# Design review: a minibinder against an Amylolactobacillus CRM domain

The target was a CRM domain-containing protein from Amylolactobacillus, and the sequence used may represent a single domain of it.

Target sequence: MLNGKQKRYLRSLAMKQRATMQVGKAGITEAVIKQLQNEIEKNELLKISLLQNTVVEPAEVQVEIQATDATIEFVQKIGRNMVFYKRATEPKNRNISAHVGKLK

The site centred on one target helix and its flanking loops, which a 75-residue minibinder approached with two helices of its own.

Starting binder sequence: SEADERIVRAALKFLRSIRSSSGQYQTQLNAFRSPAEMMSLPVLRLLERRVEEDGEIEPEAKEAALEIIRDVMAQ

On binder helix 1, Arg6 and Ile7 met an acidic patch formed by target Glu57 and Glu60, while binder Phe14 rested on target Ala67. Binder helix 2 ran from target Ala70 and Thr71 back towards target Pro58. All structures and outcomes here were computed, and none was measured in an experiment.

## Binder helix 2 and the loop before it

The first mutant, P35L, replaced a proline that lay against target Gln62 and Val63. It was predicted to be a far weaker hit than the starting design, which remained the current lead. No reliable pose emerged, but a branched, wholly apolar side chain may have been a poor match for a spot bordered by target glutamines.

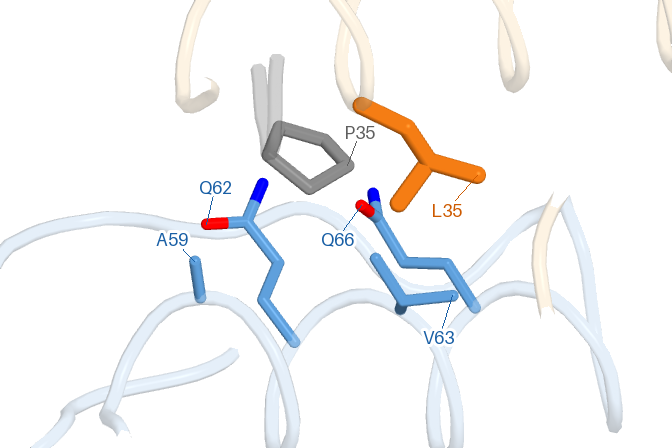
P35L beside target Ala59, Gln62, Val63 and Gln66, with the old side chain in gray, the new one in orange and target residues in blue. Only one of the repeated predictions is pictured each time, with dashes for its possible hydrogen bonds; the text follows the consensus of the predictions, so the two can differ.

S20A changed a loop serine that had no lasting contact with the target. With alanine swapped in, the mutant was expected to bind much like the current lead, and it was not kept. Binder Met38 picked up a contact with target Phe74, but the alanine itself stayed clear of the interface, probably explaining the lack of effect.

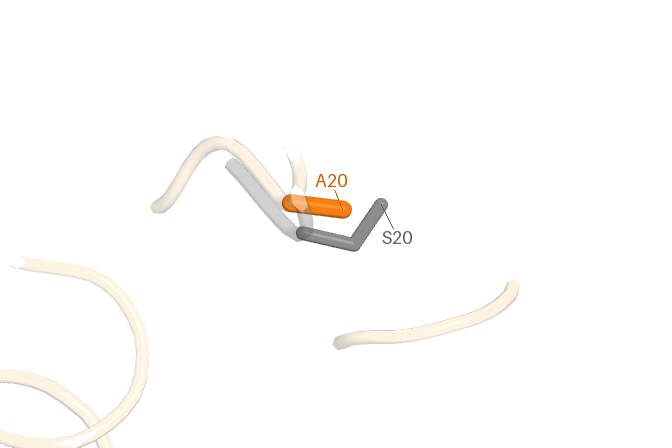
S20A, with no target residue near enough to be drawn.

## The two ends of the target helix

R6L replaced an arginine that packed against target Glu60, formed a salt bridge with it and hydrogen-bonded to the backbone of target Val55. The mutant was predicted to associate less readily than the current lead. Its placement was uncertain, and the likely cause was that leucine could supply neither the charge nor the hydrogen bond.

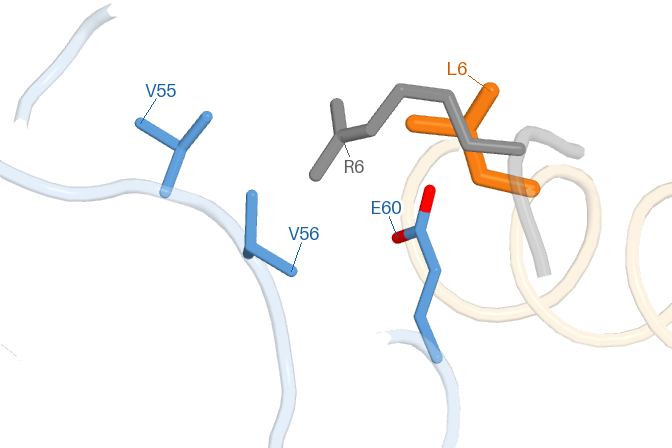
R6L with target Val55, Val56 and Glu60.

A31G removed a methyl group that sat against target Gln66 and Ala70. The resulting binder was modelled as far looser than the current lead, with no dependable pose. Glycine probably sacrificed that close packing and may also have made helix 2 less stable.

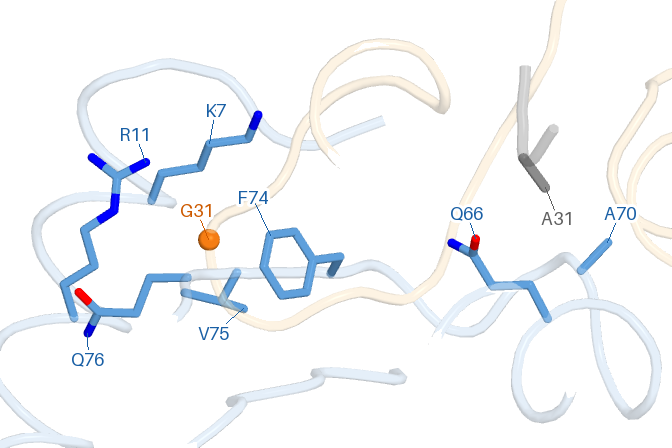
A31G laid onto the earlier design's pose, with target residues including Gln66, Ala70 and Phe74.

R6M again changed the arginine that engaged target Glu60 and Val55. Predicted affinity fell sharply, and the binder could not be placed with confidence. Methionine is long and flexible but uncharged, which suggested that reach alone could not replace arginine's polar contacts.

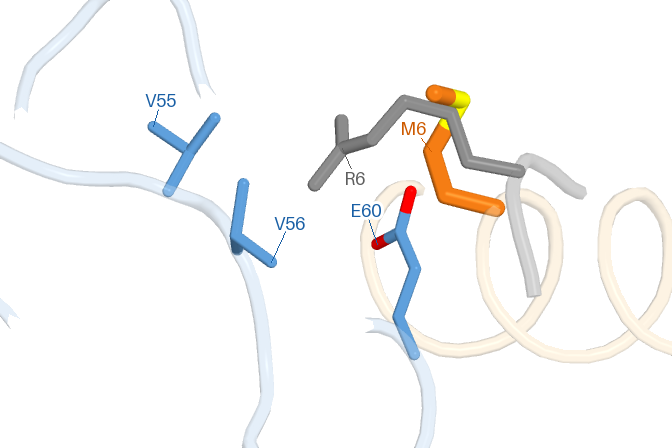
R6M with target Val55, Val56 and Glu60.

T27I changed a helix 2 threonine that rested on target Ala70 and Thr71. The binder with T27I was predicted to be a stronger hit and became the current lead. Ile27 kept the same partners, while binder Met38 gained target Phe74 and binder Arg6 lost its hydrogen bond to target Val55. Isoleucine, branched like threonine but more hydrophobic, probably covered this target loop better.

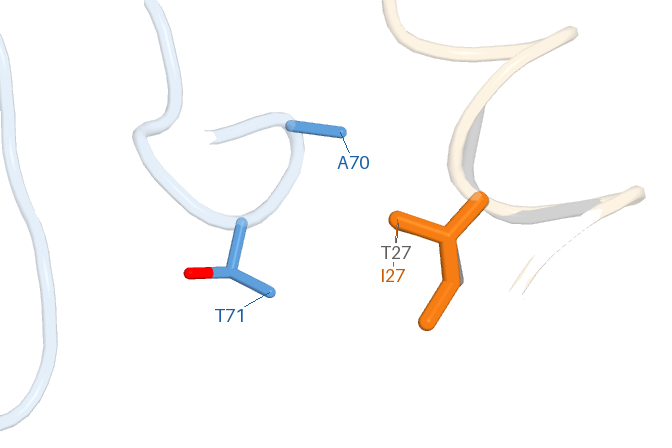
T27I with target Ala70 and Thr71.

## Binder alanines along the target helix

A11P, made with T27I now in place, changed a helix 1 alanine that only grazed target Val63. Swapping in proline gave a far weaker binder in the prediction, with no settled pose. Proline lacks a backbone amide hydrogen and probably disrupted the helix.

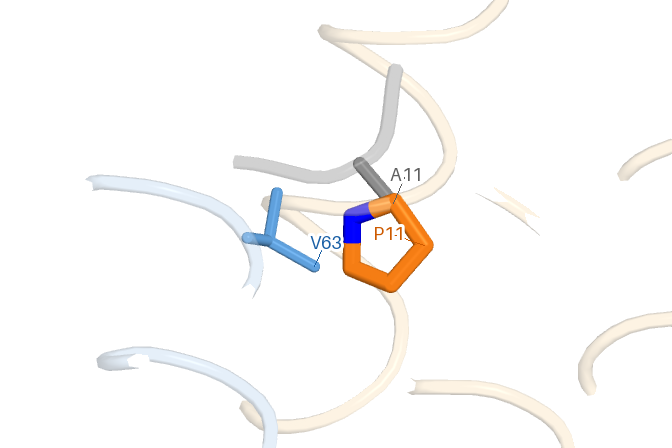
A11P with target Val63.

A11R replaced the same alanine at the edge of target Val63. This mutant was expected to associate far less readily than the current lead. There was no trustworthy pose to inspect, though the position may have lacked room for a long, charged side chain.

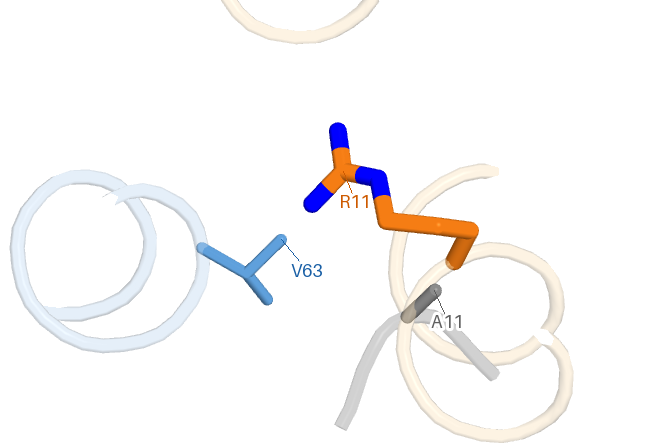
A11R with target Val63.

A31R changed the helix 2 alanine that faced target Gln66 and Ala70. The resulting binder was computed to be far looser than the current lead and had no clear binding mode. Taken with A31G, this suggested a snug spot that needed a methyl group but could not hold an arginine.

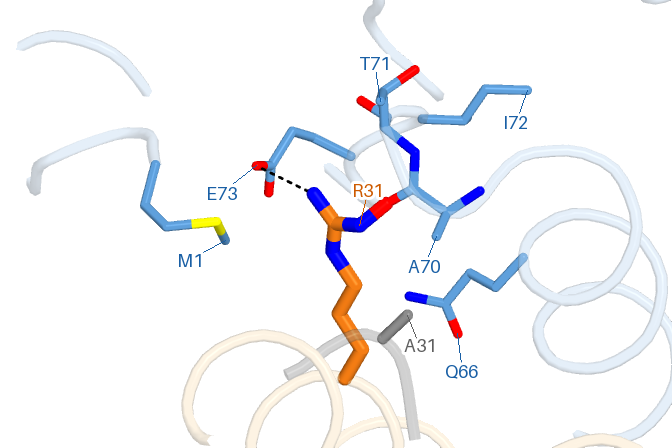
A31R with target residues including Gln66, Ala70, Thr71 and Glu73.

## The face of binder helix 1

I7K replaced an isoleucine in contact with target Glu57, Ala59 and Glu60. Predicted affinity dropped steeply, and no reliable pose was found. Although lysine complemented the nearby charges, the position probably depended on apolar packing against the target alanine and the carbon stems of the glutamates.

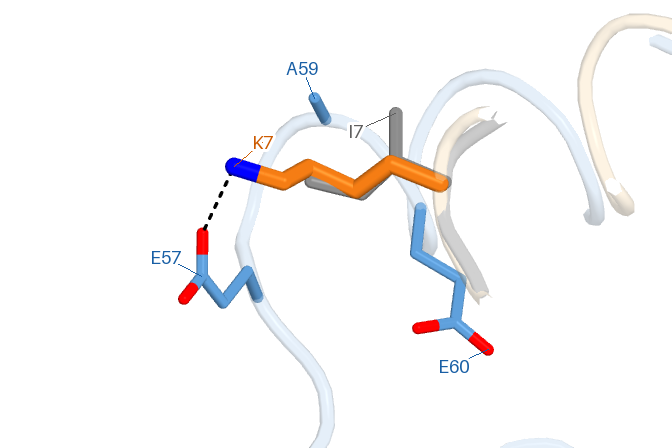
I7K with target Glu57, Ala59 and Glu60.

A3E changed an alanine that lightly brushed target Glu57. The binder with A3E was predicted to be a far weaker hit than the current lead. The new glutamate lay against target Glu57, so repulsion between like charges was the likely cost.

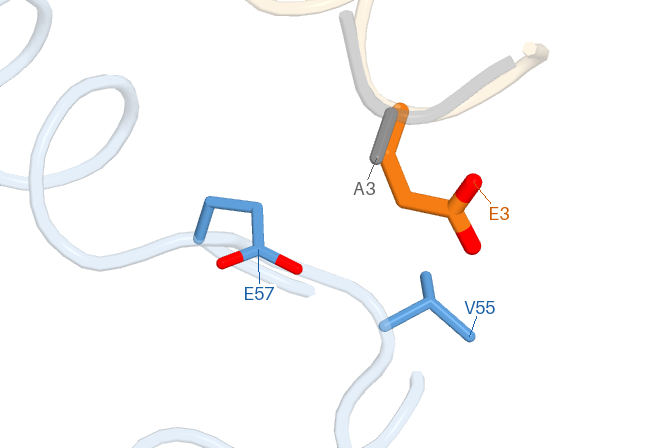
A3E with target Val55 and Glu57.

F14L replaced the aromatic ring resting on target Ala67. With leucine swapped in, the mutant was expected to bind more weakly than the current lead. Leu14 still reached that alanine, and binder Arg6 recovered its hydrogen bond to target Val55. The contacts alone did not explain the loss, though leucine may have buried less surface.

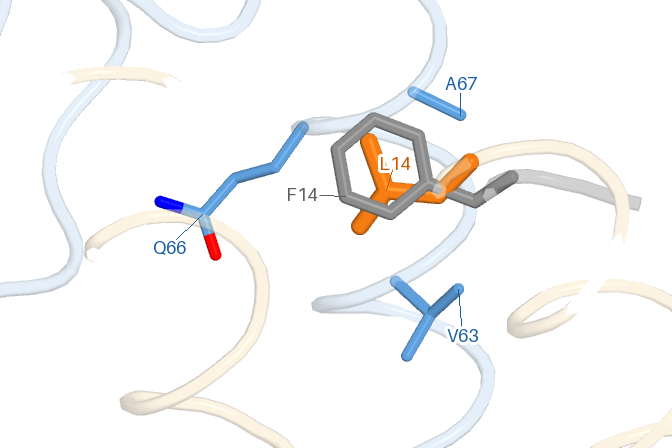
F14L with target Val63, Gln66 and Ala67.

A10H changed an alanine seated on target Val63. The mutant was modelled as associating far less readily than the current lead. His10 instead touched target Glu60 and Glu64, hydrogen-bonding to the latter, and binder Arg6 regained its bond to target Val55. These polar gains apparently could not repay the loss of a close fit on the target valine.

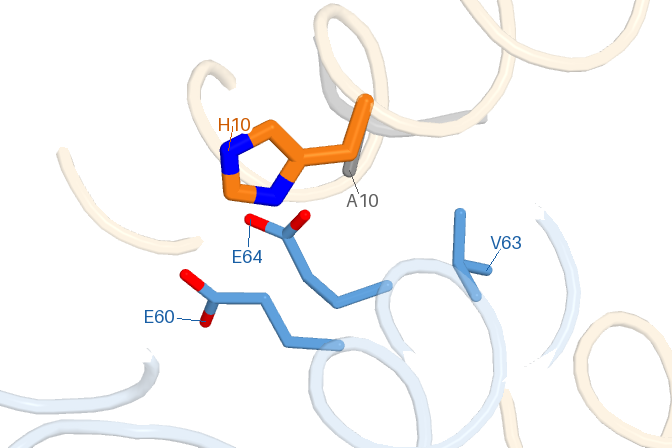
A10H with target Glu60, Val63 and Glu64.

R6Y replaced the arginine, which in the current lead lay against target Glu60 and formed a salt bridge with it. The resulting binder was predicted to be far looser, and its pose was unresolved. Tyrosine can donate a hydrogen bond, but its neutral, rigid ring was probably no substitute for a flexible cation.

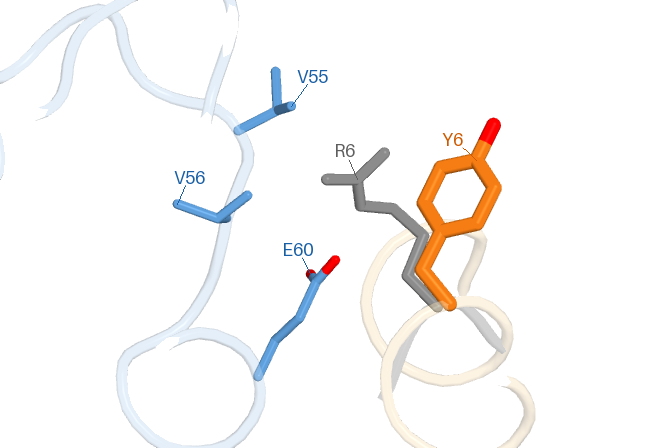
R6Y laid onto the earlier design's pose, with target Val55, Val56 and Glu60.

## Binder helix 2, the following loop and the salt bridge

M39F changed a loop methionine that made only glancing contact with target Ala59 and Val63. Predicted affinity rose, and this mutant, carrying T27I and M39F, became the current lead. Phe39 packed against both target residues, and the hydrogen bond from binder Arg6 to target Val55 returned. The broad ring probably covered an apolar patch that methionine had left partly open.

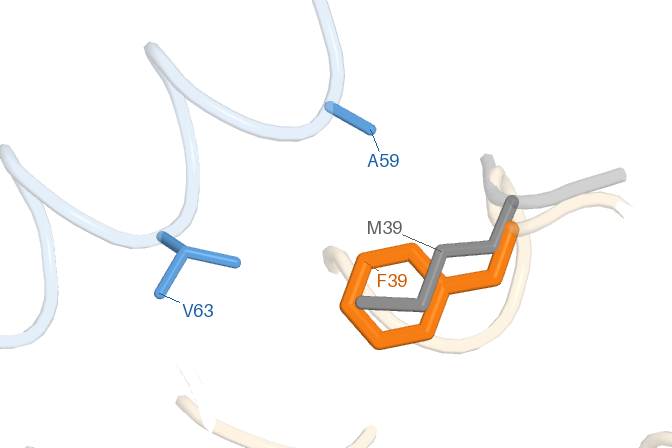
M39F with target Ala59 and Val63.

I27K replaced the isoleucine lying on target Ala70 and Thr71. The binder with I27K was computed to be a far weaker hit than the current lead. Lys27 scarcely reached either residue, and binder Asn30 lost a contact with target Met1. Together with T27I, this pointed to a preference for hydrophobic packing at that loop.

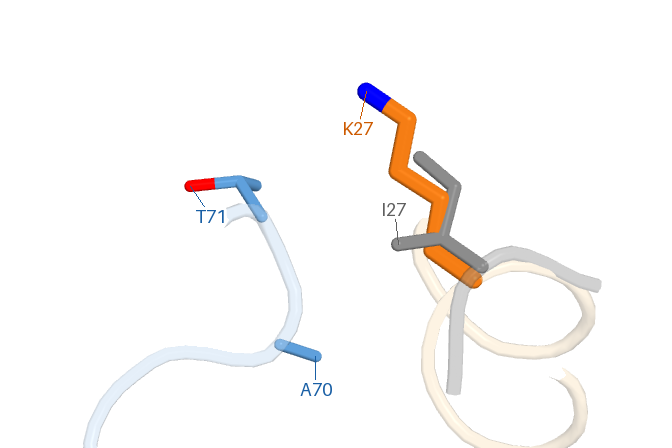
I27K with target Ala70 and Thr71.

M38L changed a methionine that spanned target Pro58, Ala59 and Phe74. Swapping in leucine left a far weaker binder in the prediction. Of those partners, Leu38 retained only Ala59, probably because its shorter, branched side chain could not extend as far.

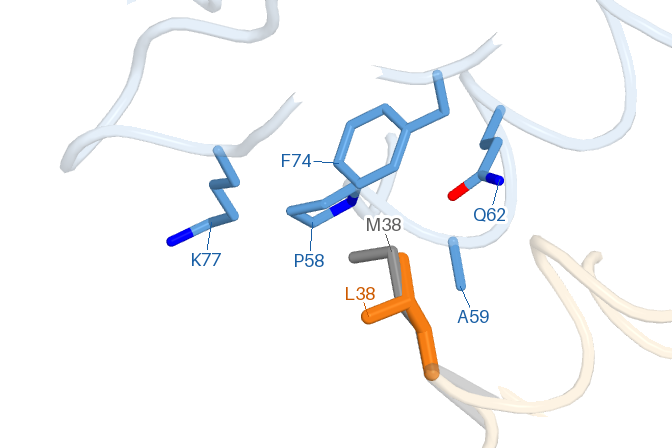
M38L with target Pro58, Ala59, Gln62, Phe74 and Lys77.

R6Y was then made in the lead carrying M39F, where the arginine engaged both target Glu60 and the backbone of target Val55. The mutant was predicted to associate far less readily and again lacked a credible pose. The added packing from binder Phe39 apparently had not made the arginine dispensable.

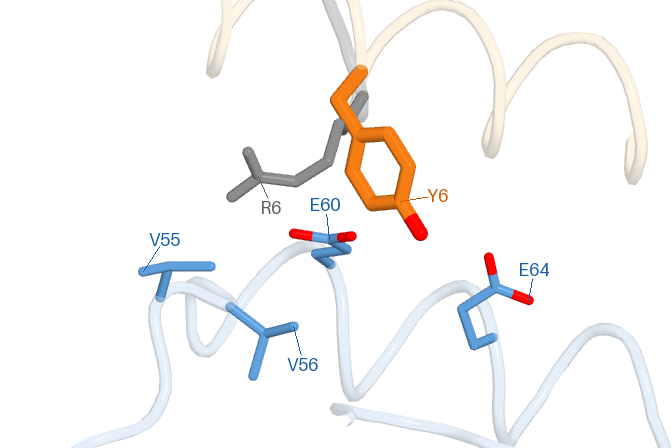
R6Y superimposed on the earlier design's pose, with target Val55, Val56, Glu60 and Glu64.

P35Q replaced the helix 2 proline that touched target Gln62 and Val63. The resulting binder was predicted to be far tighter and became the current lead. Gln35 kept both contacts and added a hydrogen bond to target Gln66. Binder Ile7 gained packing against target Ala59, binder Phe14 reached target Gln66, and the backbone of binder Ser34 hydrogen-bonded to target Gln62, while binder Ala31 lost touch with target Ala70. Removing proline may have relaxed the helix, but leucine had fared badly here in the starting design, so the glutamine amide probably mattered too.

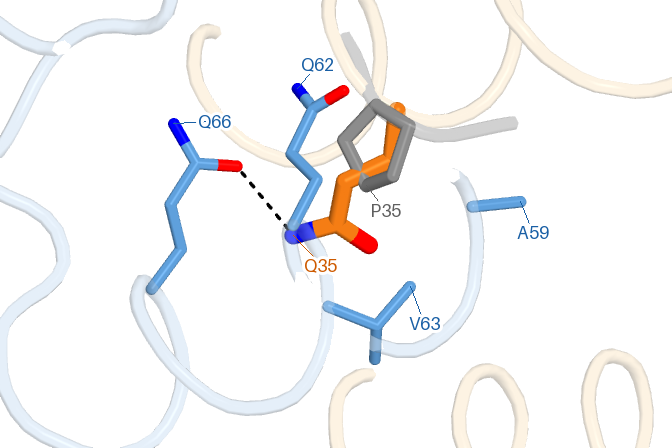
P35Q with target Ala59, Gln62, Val63 and Gln66.

## The interface as a whole

The best design overall carried T27I, P35Q and M39F. It was predicted to bind far better than the starting design, and its interface was modelled with confidence.

Final binder sequence: SEADERIVRAALKFLRSIRSSSGQYQIQLNAFRSQAEMFSLPVLRLLERRVEEDGEIEPEAKEAALEIIRDVMAQ

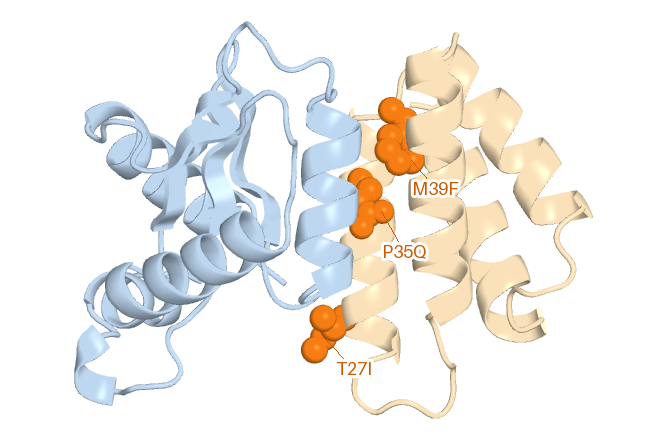
The whole final complex, with the target in pale blue, the binder in pale orange and the side chains that differ from the start as orange spheres.

The predictions favored a largely apolar binder face secured by well-placed polar groups. Position 6 did best with arginine, paired with target Glu60 and the Val55 backbone. Position 35 did best with glutamine, bonded to target Gln66, while neighbouring binder Ser34 engaged target Gln62.

For packing, they favored isoleucine at binder positions 7 and 27, and phenylalanine at 14 and 39 over the target helix. Binder position 38 suited a long, unbranched methionine, which in the final design reached target Pro58, Ala59, Phe74 and Met82. Alanine was preferred to every alternative tried at binder positions 3, 10, 11 and 31.

On the binder, the predictions argued against uncharged replacements for Arg6, lysine at 7 or 27, leucine at 14, 35 or 38, and an acid facing target Glu57. They also disfavored bulky residues, proline or glycine where these replaced helical alanines. A new hydrogen bond accompanied a predicted gain when the side chain kept its original packing, as binder Gln35 did, but not when it gave that packing up, as binder His10 did.